# Mutating a minibinder against a Paracoccus DUF306 protein

The target was a DUF306 domain-containing protein from Paracoccus, possibly one domain of a longer chain. Its binding site combined beta strands with neighboring loops.

Target sequence: MRKLILALTLGLAACGAESDETAQIAGEYTLIAVEGVEVSGQPTLRIAEDGAVSGQGPCNLFTGQNRAALPALDLGALATTRRACLQEGGEHAFFQALGAVREARREGDELVMTGPDVTIRWRAATQ

The 63-residue starting minibinder: QPYYPVLKSEEEFKRFIDNLKSFFGDDLTIDPSLRREGNILIMKAVIVDKDGNVYTFDQRLPQ

Here is the predicted structure of the unmutated complex.
């Protein structure tokens, strides 16, 4: 969608535009799907405005930092707990997908993360 | 790219623990430990959530 407000550089062309997208993307989410991957449980994700990320994977907890500026993503350095789980539930593929996404885009009540050959969809909790 | 990132310092371990506390709050009980055996940093945690699930972290980092 192209913006027609050319003279309005206040907060839209620089820090303001980043602040608006960060506020739209920051929040709490529940996994809808990793496309092409079966994932069990009810994975969750929190994205803080300062780039901190945390959540529950299919089995383990995770936390770390987005190493890019939103809407860009670099989530390959998340740390996880190690829990013995009777059913792995696609956890390896889940964390691989998180490490492969490169951009987030808010679509209504969903957050869509995309990268080469990967798409993850999340439902916003209260946004 | 590994899906289990390796912590590379004592500071990263402390941040890992602090991030868990900040995000999950009172829903987790966390018992971290940090010690050295020779030139190896041993970073461990036992974490229990309010449902009784037990999570562990155990990483040994040569220095």
């Amino acid at each position: 969608m192209r913006k027609l407000i050319l003279a309005l550089t206040l907060g839209l062309a620089a820090c303001g535009a980043e602040s608006d997208e960060t506020a739209q993307i920051a929040g709490e989410y529940t996994l809808i799907a990793v496309e092409g991957v079966e994932v069990s449980g009810q994975p969750t994700l929190r994205i803080a405005e300062d780039g901190a990320v945390s959540g529950q994977g299919p089995c383990n907890l995770f936390t770390g930092q987005n190493r890019a500026a939103l809407p860009a993503l670099d989530l390959g350095a998340l740390a996880t707990t190690r829990r013995a789980c009777l059913q792995e539930g696609g956890e390896h593929a889940f964390f691989q997908a998180l490490g492969a996404v490169r951009e987030a885009r808010r679509e209504g009540d969903e957050l869509v993360m995309t990268g080469p050959d990967v798409t993850i969809r999340w439902r916003a909790a209260t946004q | 790219q590994p899906y289990y990132p390796v912590l590379k310092s004592e500071e990263e371990f402390k941040r890992f623990i602090d991030n868990l506390k900040s995000f999950f709050g009172d829903d987790l009980t966390i018992d971290p430990s940090l010690r050295r055996e020779g030139n190896i940093l041993i970073m461990k945690a036992v974490i229990v959530d309010k449902d009784g699930n037990v999570y562990t972290f155990d990483q040994r980092l040569p220095q």

In the starting model, the binder's first helix lay across the target's strands near S54, L61 and T63 and reached the target loop at A79. The binder's third strand ran alongside target T81 to R83, with binder T56 making a backbone hydrogen bond to target R82.

All structures and binding effects here came from structure prediction, so they are presumably sensible estimates, not measurements. A script chose the mutations, and each variant was built from and compared with the best design so far, called the reference.

## N19->E and L20->K

In the binder's first helix, N19 rested against target T63, and L20 against L61 and T63. With glutamate and lysine in their places, the modelled interaction got weaker. The variant could not be placed reliably on the target. Charges may suit this uncharged patch poorly, though neither mutation was tested alone.

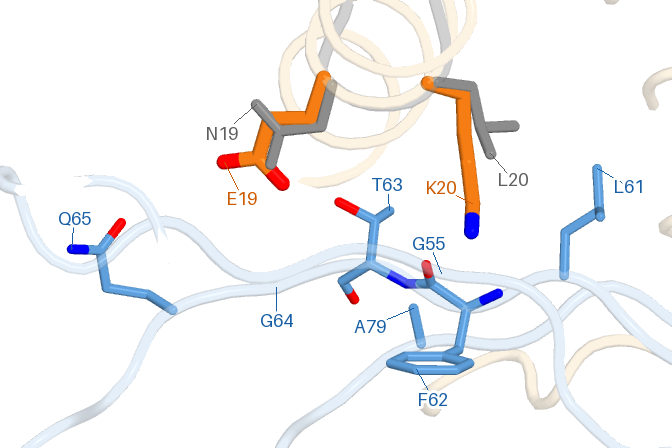
N19->E and L20->K laid onto the reference pose, with old side chains in gray, new ones in orange and target residues, including L61 and T63, in blue. These views use one predicted model apiece and draw its polar contacts as dashes; the text counts only contacts that most of the models share.

## L28->K and N53->S

L28, in the binder's first strand, touched target L61, while N53, in its third, hydrogen-bonded to target R83. Changing them to lysine and serine left the variant about level with the reference, which was retained. K28 still met target L61, plausibly through its long hydrocarbon stem. S53 only grazed target R83, and binder L20, Y55 and T56 lost some contacts at no evident net cost.

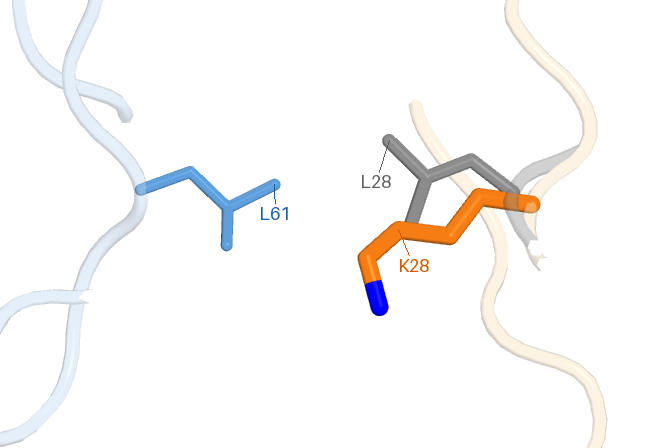
L28->K beside target L61.

## S22->D

The binder's helical S22, just within reach of target R46, became aspartate. The modelled interaction was essentially unchanged, and the mutation was set aside. D22 stayed at the fringe of that arginine, forming no salt bridge despite the opposite charges.

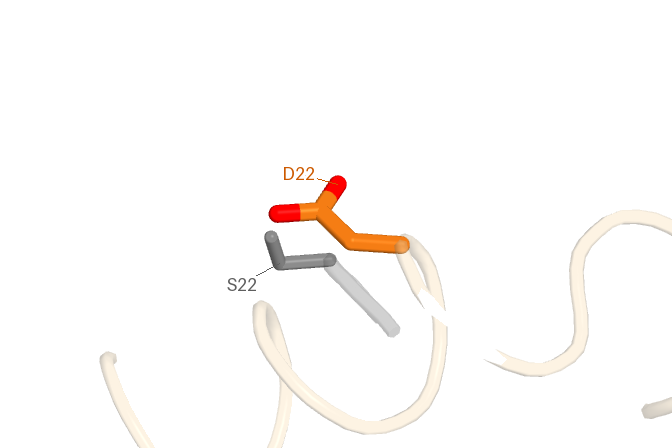
S22->D, with no target residue near enough to draw.

## Y3->A, F23->S and V54->E

This variant trimmed two aromatics and added an acid. Binder Y3 had leaned from a loop onto target H92, F95 and Q96, helical F23 had covered target R46 and S54, and V54 had brushed target R83 from the third strand. It scored on a par with the reference and was not kept.

A3 only skimmed target L78, S23 hydrogen-bonded to target S54, and E54 remained peripheral. Binder L20 also lost touch with target L61. Neither ring appeared essential, although gains and losses could have cancelled.

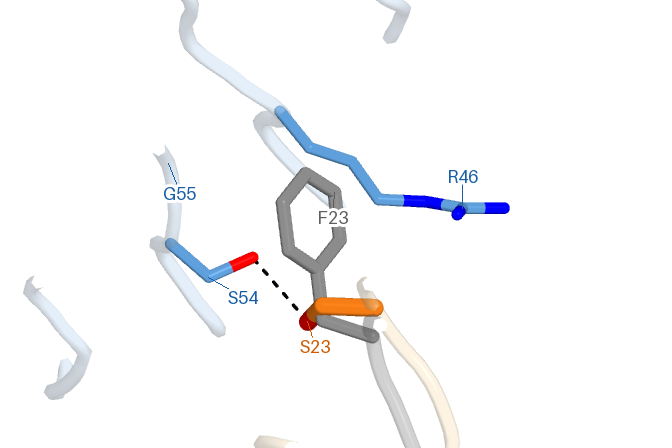
F23->S with target R46, S54 and G55.

## L28->E

Glutamate replaced binder L28, the strand residue resting on target L61. The result scored below the reference and had no dependable binding pose. Glutamate has a shorter hydrocarbon stem than the lysine tolerated earlier, so it may have brought its charge too near the target's leucine.

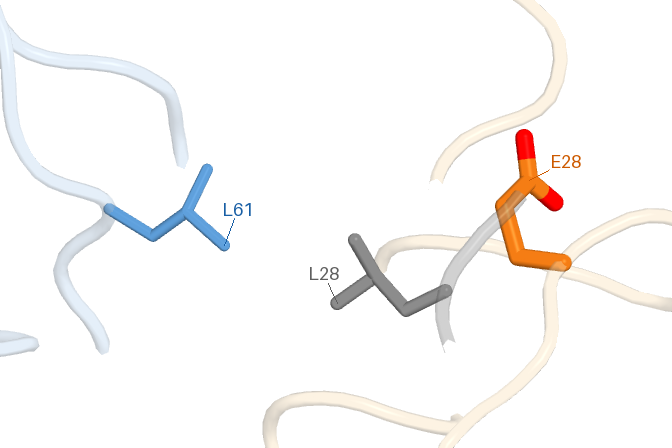
L28->E beside target L61.

## S22->K

Binder S22, on the helix at the edge of target R46, was changed to lysine. This made no appreciable difference to the modelled interaction, so serine stayed. K22 did form a salt bridge with target D50, but exposed ion pairs often barely repay the cost of shedding water, which may have applied here.

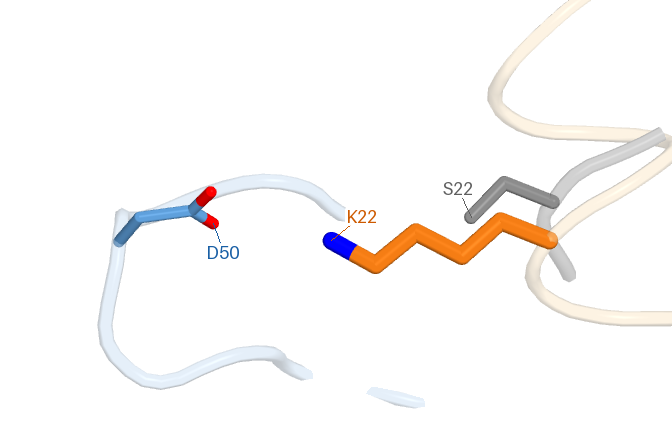
S22->K with target D50.

## F16->M and Y55->N

The binder's helical F16 lay against target A79 and T80, and its third-strand Y55 nestled among target N60, L61, T81 and R83. Substituting methionine and asparagine weakened the modelled interaction. No trustworthy pose emerged. Asparagine probably could not fill the space of the tyrosine ring, but the two mutations' effects were not separated.

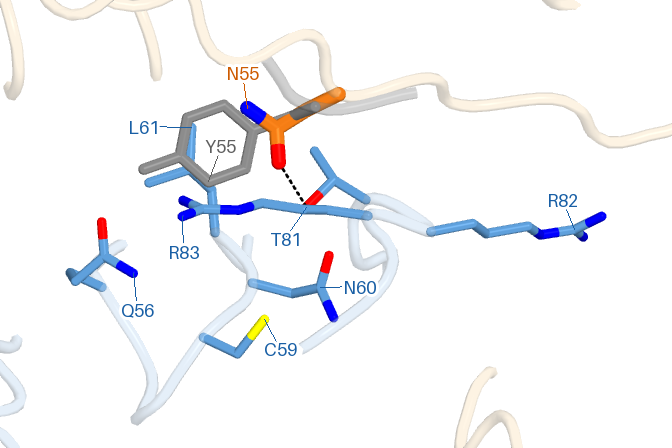
Y55->N among target residues including N60, L61, T81 and R83.

## F24->M

F24 in the binder's helix sat over target G55 and L61. With methionine there, the variant scored much like the reference, which stayed in place. M24 made only glancing contact with target L61, suggesting that a snug aromatic fit was not required.

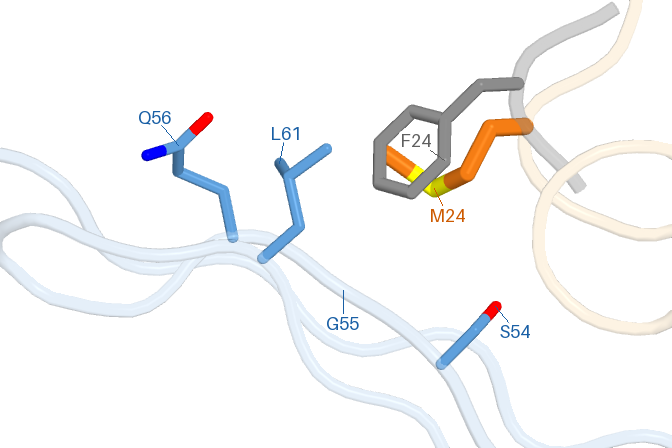
F24->M near target S54, G55, Q56 and L61.

## Y4->P, F16->M and F23->G

Three binder aromatics changed together: loop residue Y4, which touched target T80, and helix residues F16 and F23, which met target A79 and T80, and R46 and S54, respectively. The modelled interaction got much stronger, and this variant became the reference.

The binder shifted on the target. P4 had no lasting contact, M16 settled against target T63 and A79, and G23 hardly reached its former partners. Binder N19 traded its contact with target T63 for a hydrogen bond to the backbone of G64. Binder V6 gained target A79, while binder Y3 and P5 let go of target F95 and A77. Removing bulk may have let the helix seat better, but no single mutation could be credited.

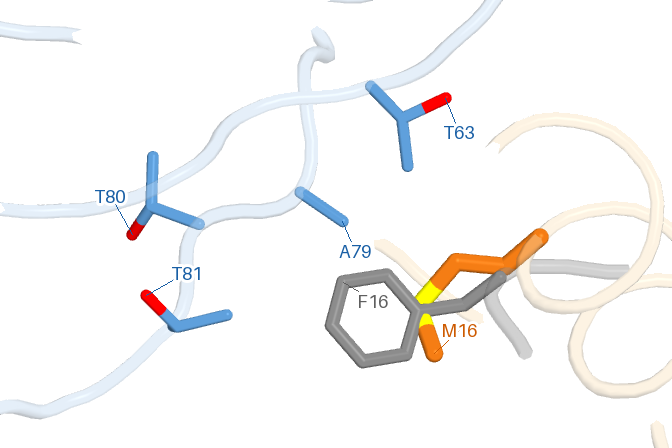
F16->M with target T63, A79, T80 and T81.

## P4->N

The binder's new loop proline, which had no consistent target partner, became asparagine. This variant scored above the reference and replaced it. N4 had no consistent partner either, so the contacts did not explain the gain.

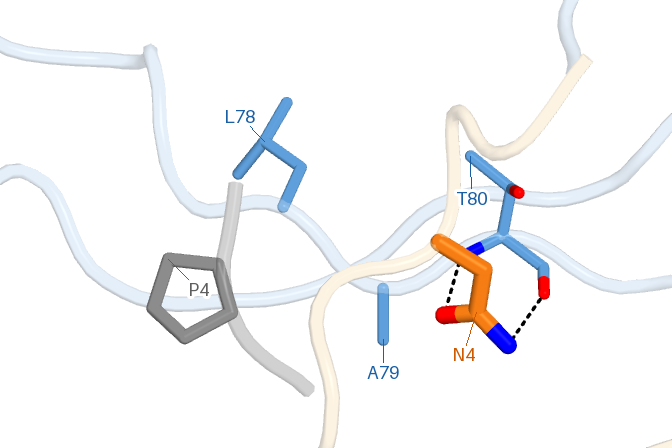
P4->N near target L78, A79 and T80, with the previous binder laid onto the new pose.

## Q1->H and F24->R

Binder Q1, in the terminal loop, had no stable hold on the target, whereas helical F24 covered target G55 and L61. Histidine and arginine at these positions put the variant far below the reference.

H1 remained free, and R24 only brushed target T44, Q56 and L61. Binder N19 exchanged its hydrogen bond to target G64 for a backbone bond to S54, and binder I47 moved against target L61. Since methionine had been tolerated at position 24, arginine's charge was a plausible cause, though it was not isolated.

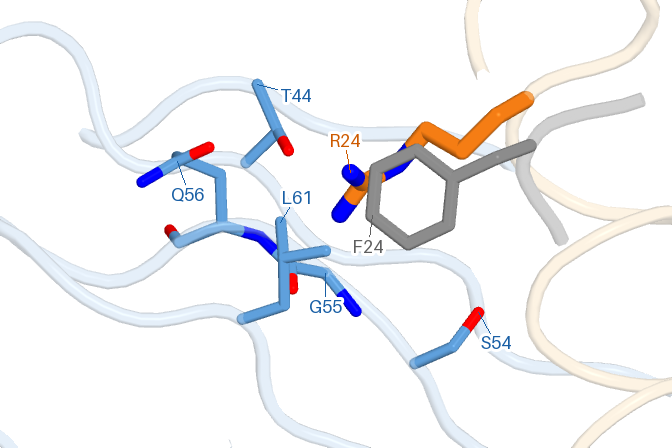
F24->R with target residues including T44, Q56 and L61.

## G23->Q, L28->W and Y55->I

In the reference, binder G23 lightly met target R46 and S54, and binder L28 touched target L61. Binder Y55 hydrogen-bonded to target Q56 while lying among N60, L61, T81 and R83. With glutamine, tryptophan and isoleucine substituted, the modelled interaction became far weaker. The prediction gave no convincing placement. Lost tyrosine contacts and crowding around target L61 were both possible reasons.

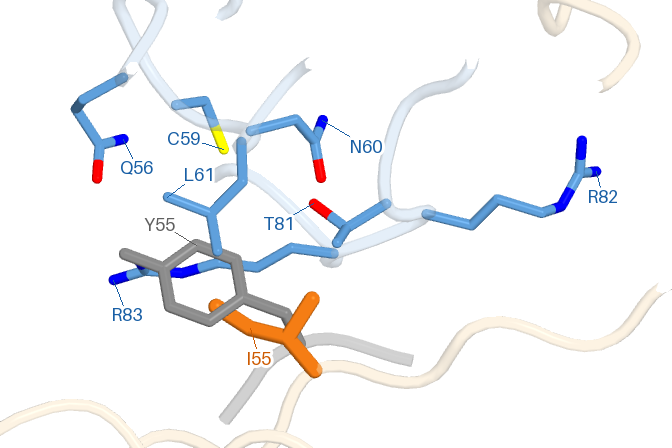
Y55->I among target residues including Q56, L61, T81 and R83.

## L20->V

The binder's helical L20, in contact with target T63, was shortened to valine. The variant fell below the reference. V20 kept that contact and binder I47 gained one with target L61, so the contacts offered no clear explanation. Valine's shorter reach or lower helix propensity may have mattered.

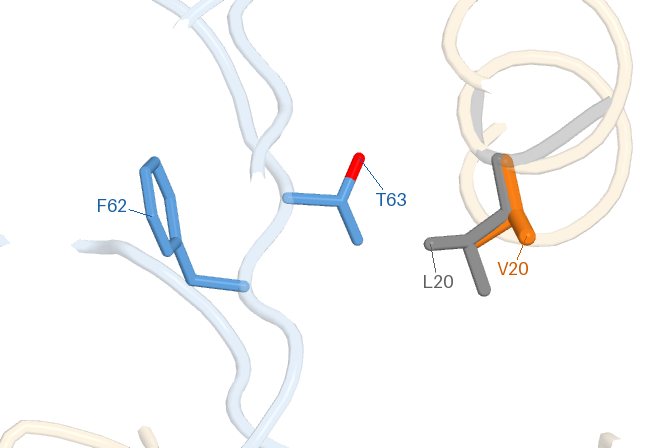
L20->V beside target F62 and T63.

## G23->Q, N53->D and V54->E

Glutamine replaced binder G23, which skimmed target R46 and S54. Acids replaced binder N53, hydrogen-bonded to target R83, and binder V54, at the margin of target R82 and R83. Together they made the modelled interaction weaker.

Yet Q23 lay against target R46 and hydrogen-bonded to S54 and G55, D53 formed a salt bridge with target R83, and binder Y55 added a hydrogen bond to that arginine. E54 stayed marginal. These contacts did not account for the decline, though burying polar groups may have cost more than the bonds returned.

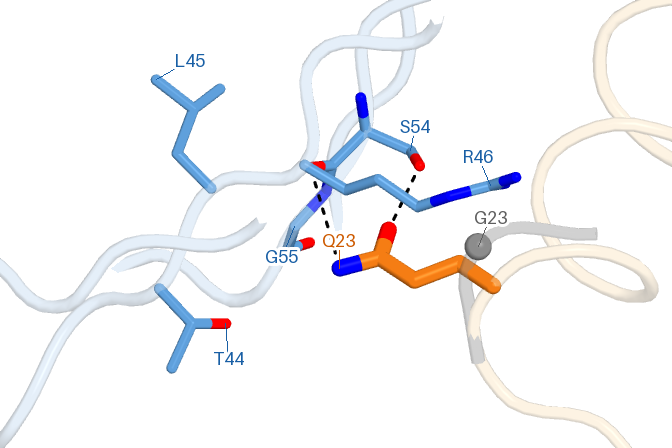
G23->Q with target residues including R46, S54 and G55.

## P2->N and S22->D

Binder P2, a loop residue with no persistent target contact, became asparagine, and helical S22, just touching target R46, became aspartate. The modelled interaction strengthened, and both mutations were carried forward.

N2 grazed target R82, and D22 still only brushed target R46, too little to explain the result. S22->D had been neutral alone, which hinted at a role for P2->N, but that test preceded the shift in pose.

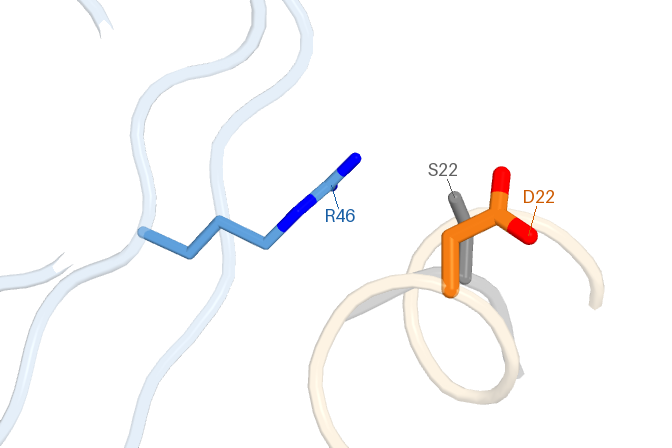
S22->D beside target R46.

## M16->K and L28->W

Lysine replaced the binder's helical M16, which rested on target T63 and A79, and tryptophan replaced binder L28, next to target L61. This pair scored far below the reference.

Both new side chains kept the same partners, and binder F57 gained contact with target A79 to T81, but binder N19 lost its hydrogen bond to target G64. A partly buried charge, a bulky ring or both may have disturbed the fit.

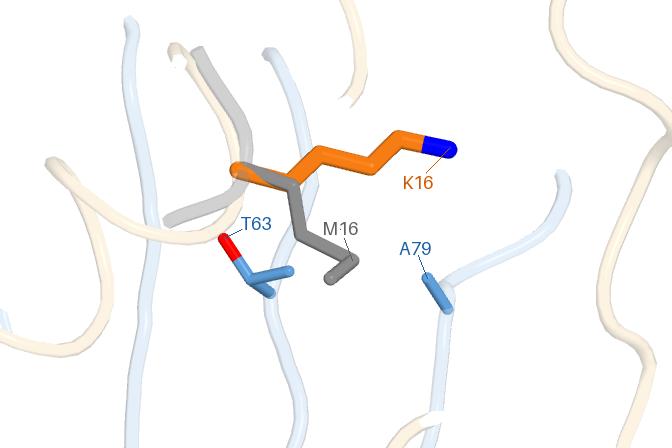
M16->K with target T63 and A79.

## L28->A, I47->M and Y55->L

These mutations spanned three binder strands. L28 contacted target L61, I47 lay at the edge of target L61 and T81, and Y55 spanned target N60, L61, T81 and R83 while hydrogen-bonding to Q56. The modelled interaction weakened sharply, and the binder's position became uncertain. Smaller side chains at positions 28 and 55 probably removed more cover from target L61 than methionine could restore.

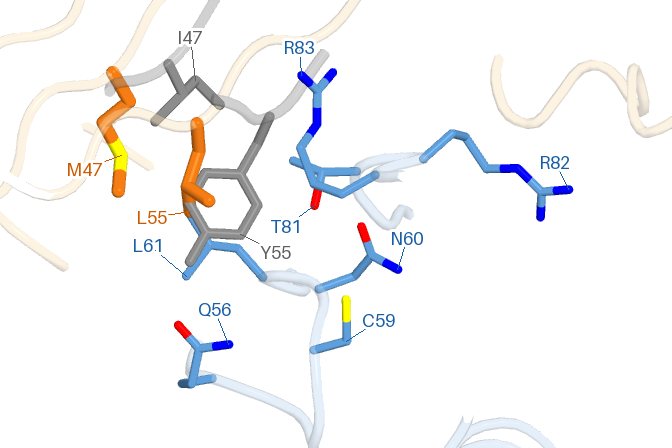
Y55->L and I47->M near target residues including Q56, L61, T81 and R83.

## The resulting design

The best design overall was the variant that added P2->N and S22->D. It scored far above the start, with a confidently predicted interface, and differed from it by P2->N, Y4->N, F16->M, S22->D and F23->G.

Final sequence: QNYNPVLKSEEEFKRMIDNLKDGFGDDLTIDPSLRREGNILIMKAVIVDKDGNVYTFDQRLPQ

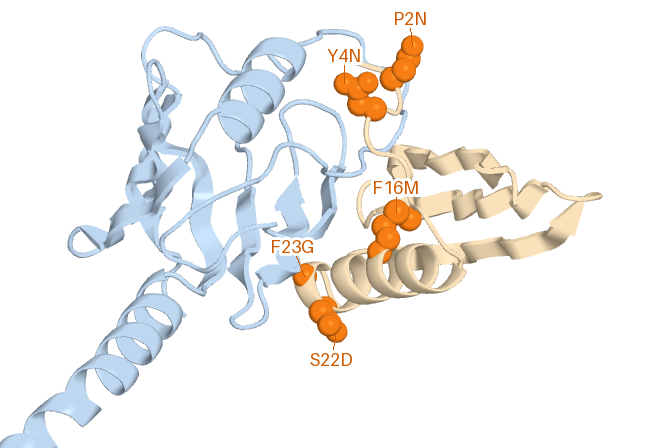
The final complex, with the target in pale blue, the binder in pale orange and side chains that differ from the start as orange spheres.

## What this target wants from a binder

The predictions favored nonpolar cover for target L61, supplied by binder F24, L28 and Y55. Position 24 tolerated methionine, and position 28 tolerated lysine but not glutamate. Tyrosine seemed well suited to position 55, reaching target N60, T81 and R83 and hydrogen-bonding to Q56. Every variant that replaced it scored lower, though all carried other mutations. Nearby, binder N53 hydrogen-bonded to target R83, and binder T56 paired with the backbone of target R82.

On the binder's helix, the favored arrangement put flexible, nonpolar M16 over target T63 and A79, neutral N19 at the backbone of target G64, and leucine rather than valine at position 20. Glycine at 23 and aspartate at 22 arrived in favorable combinations, and the binder's N-terminal loop mattered in ways its contacts did not explain.

The predictions argued for caution with charges at binder positions 16, 19, 20 and 24 and with tryptophan at 28, all on evidence from combined mutations. Salt bridges to target D50 or R83 came with no predicted gain, so a close fit over the target's L61, T63 and A79 looked more valuable than extra charge pairs around them.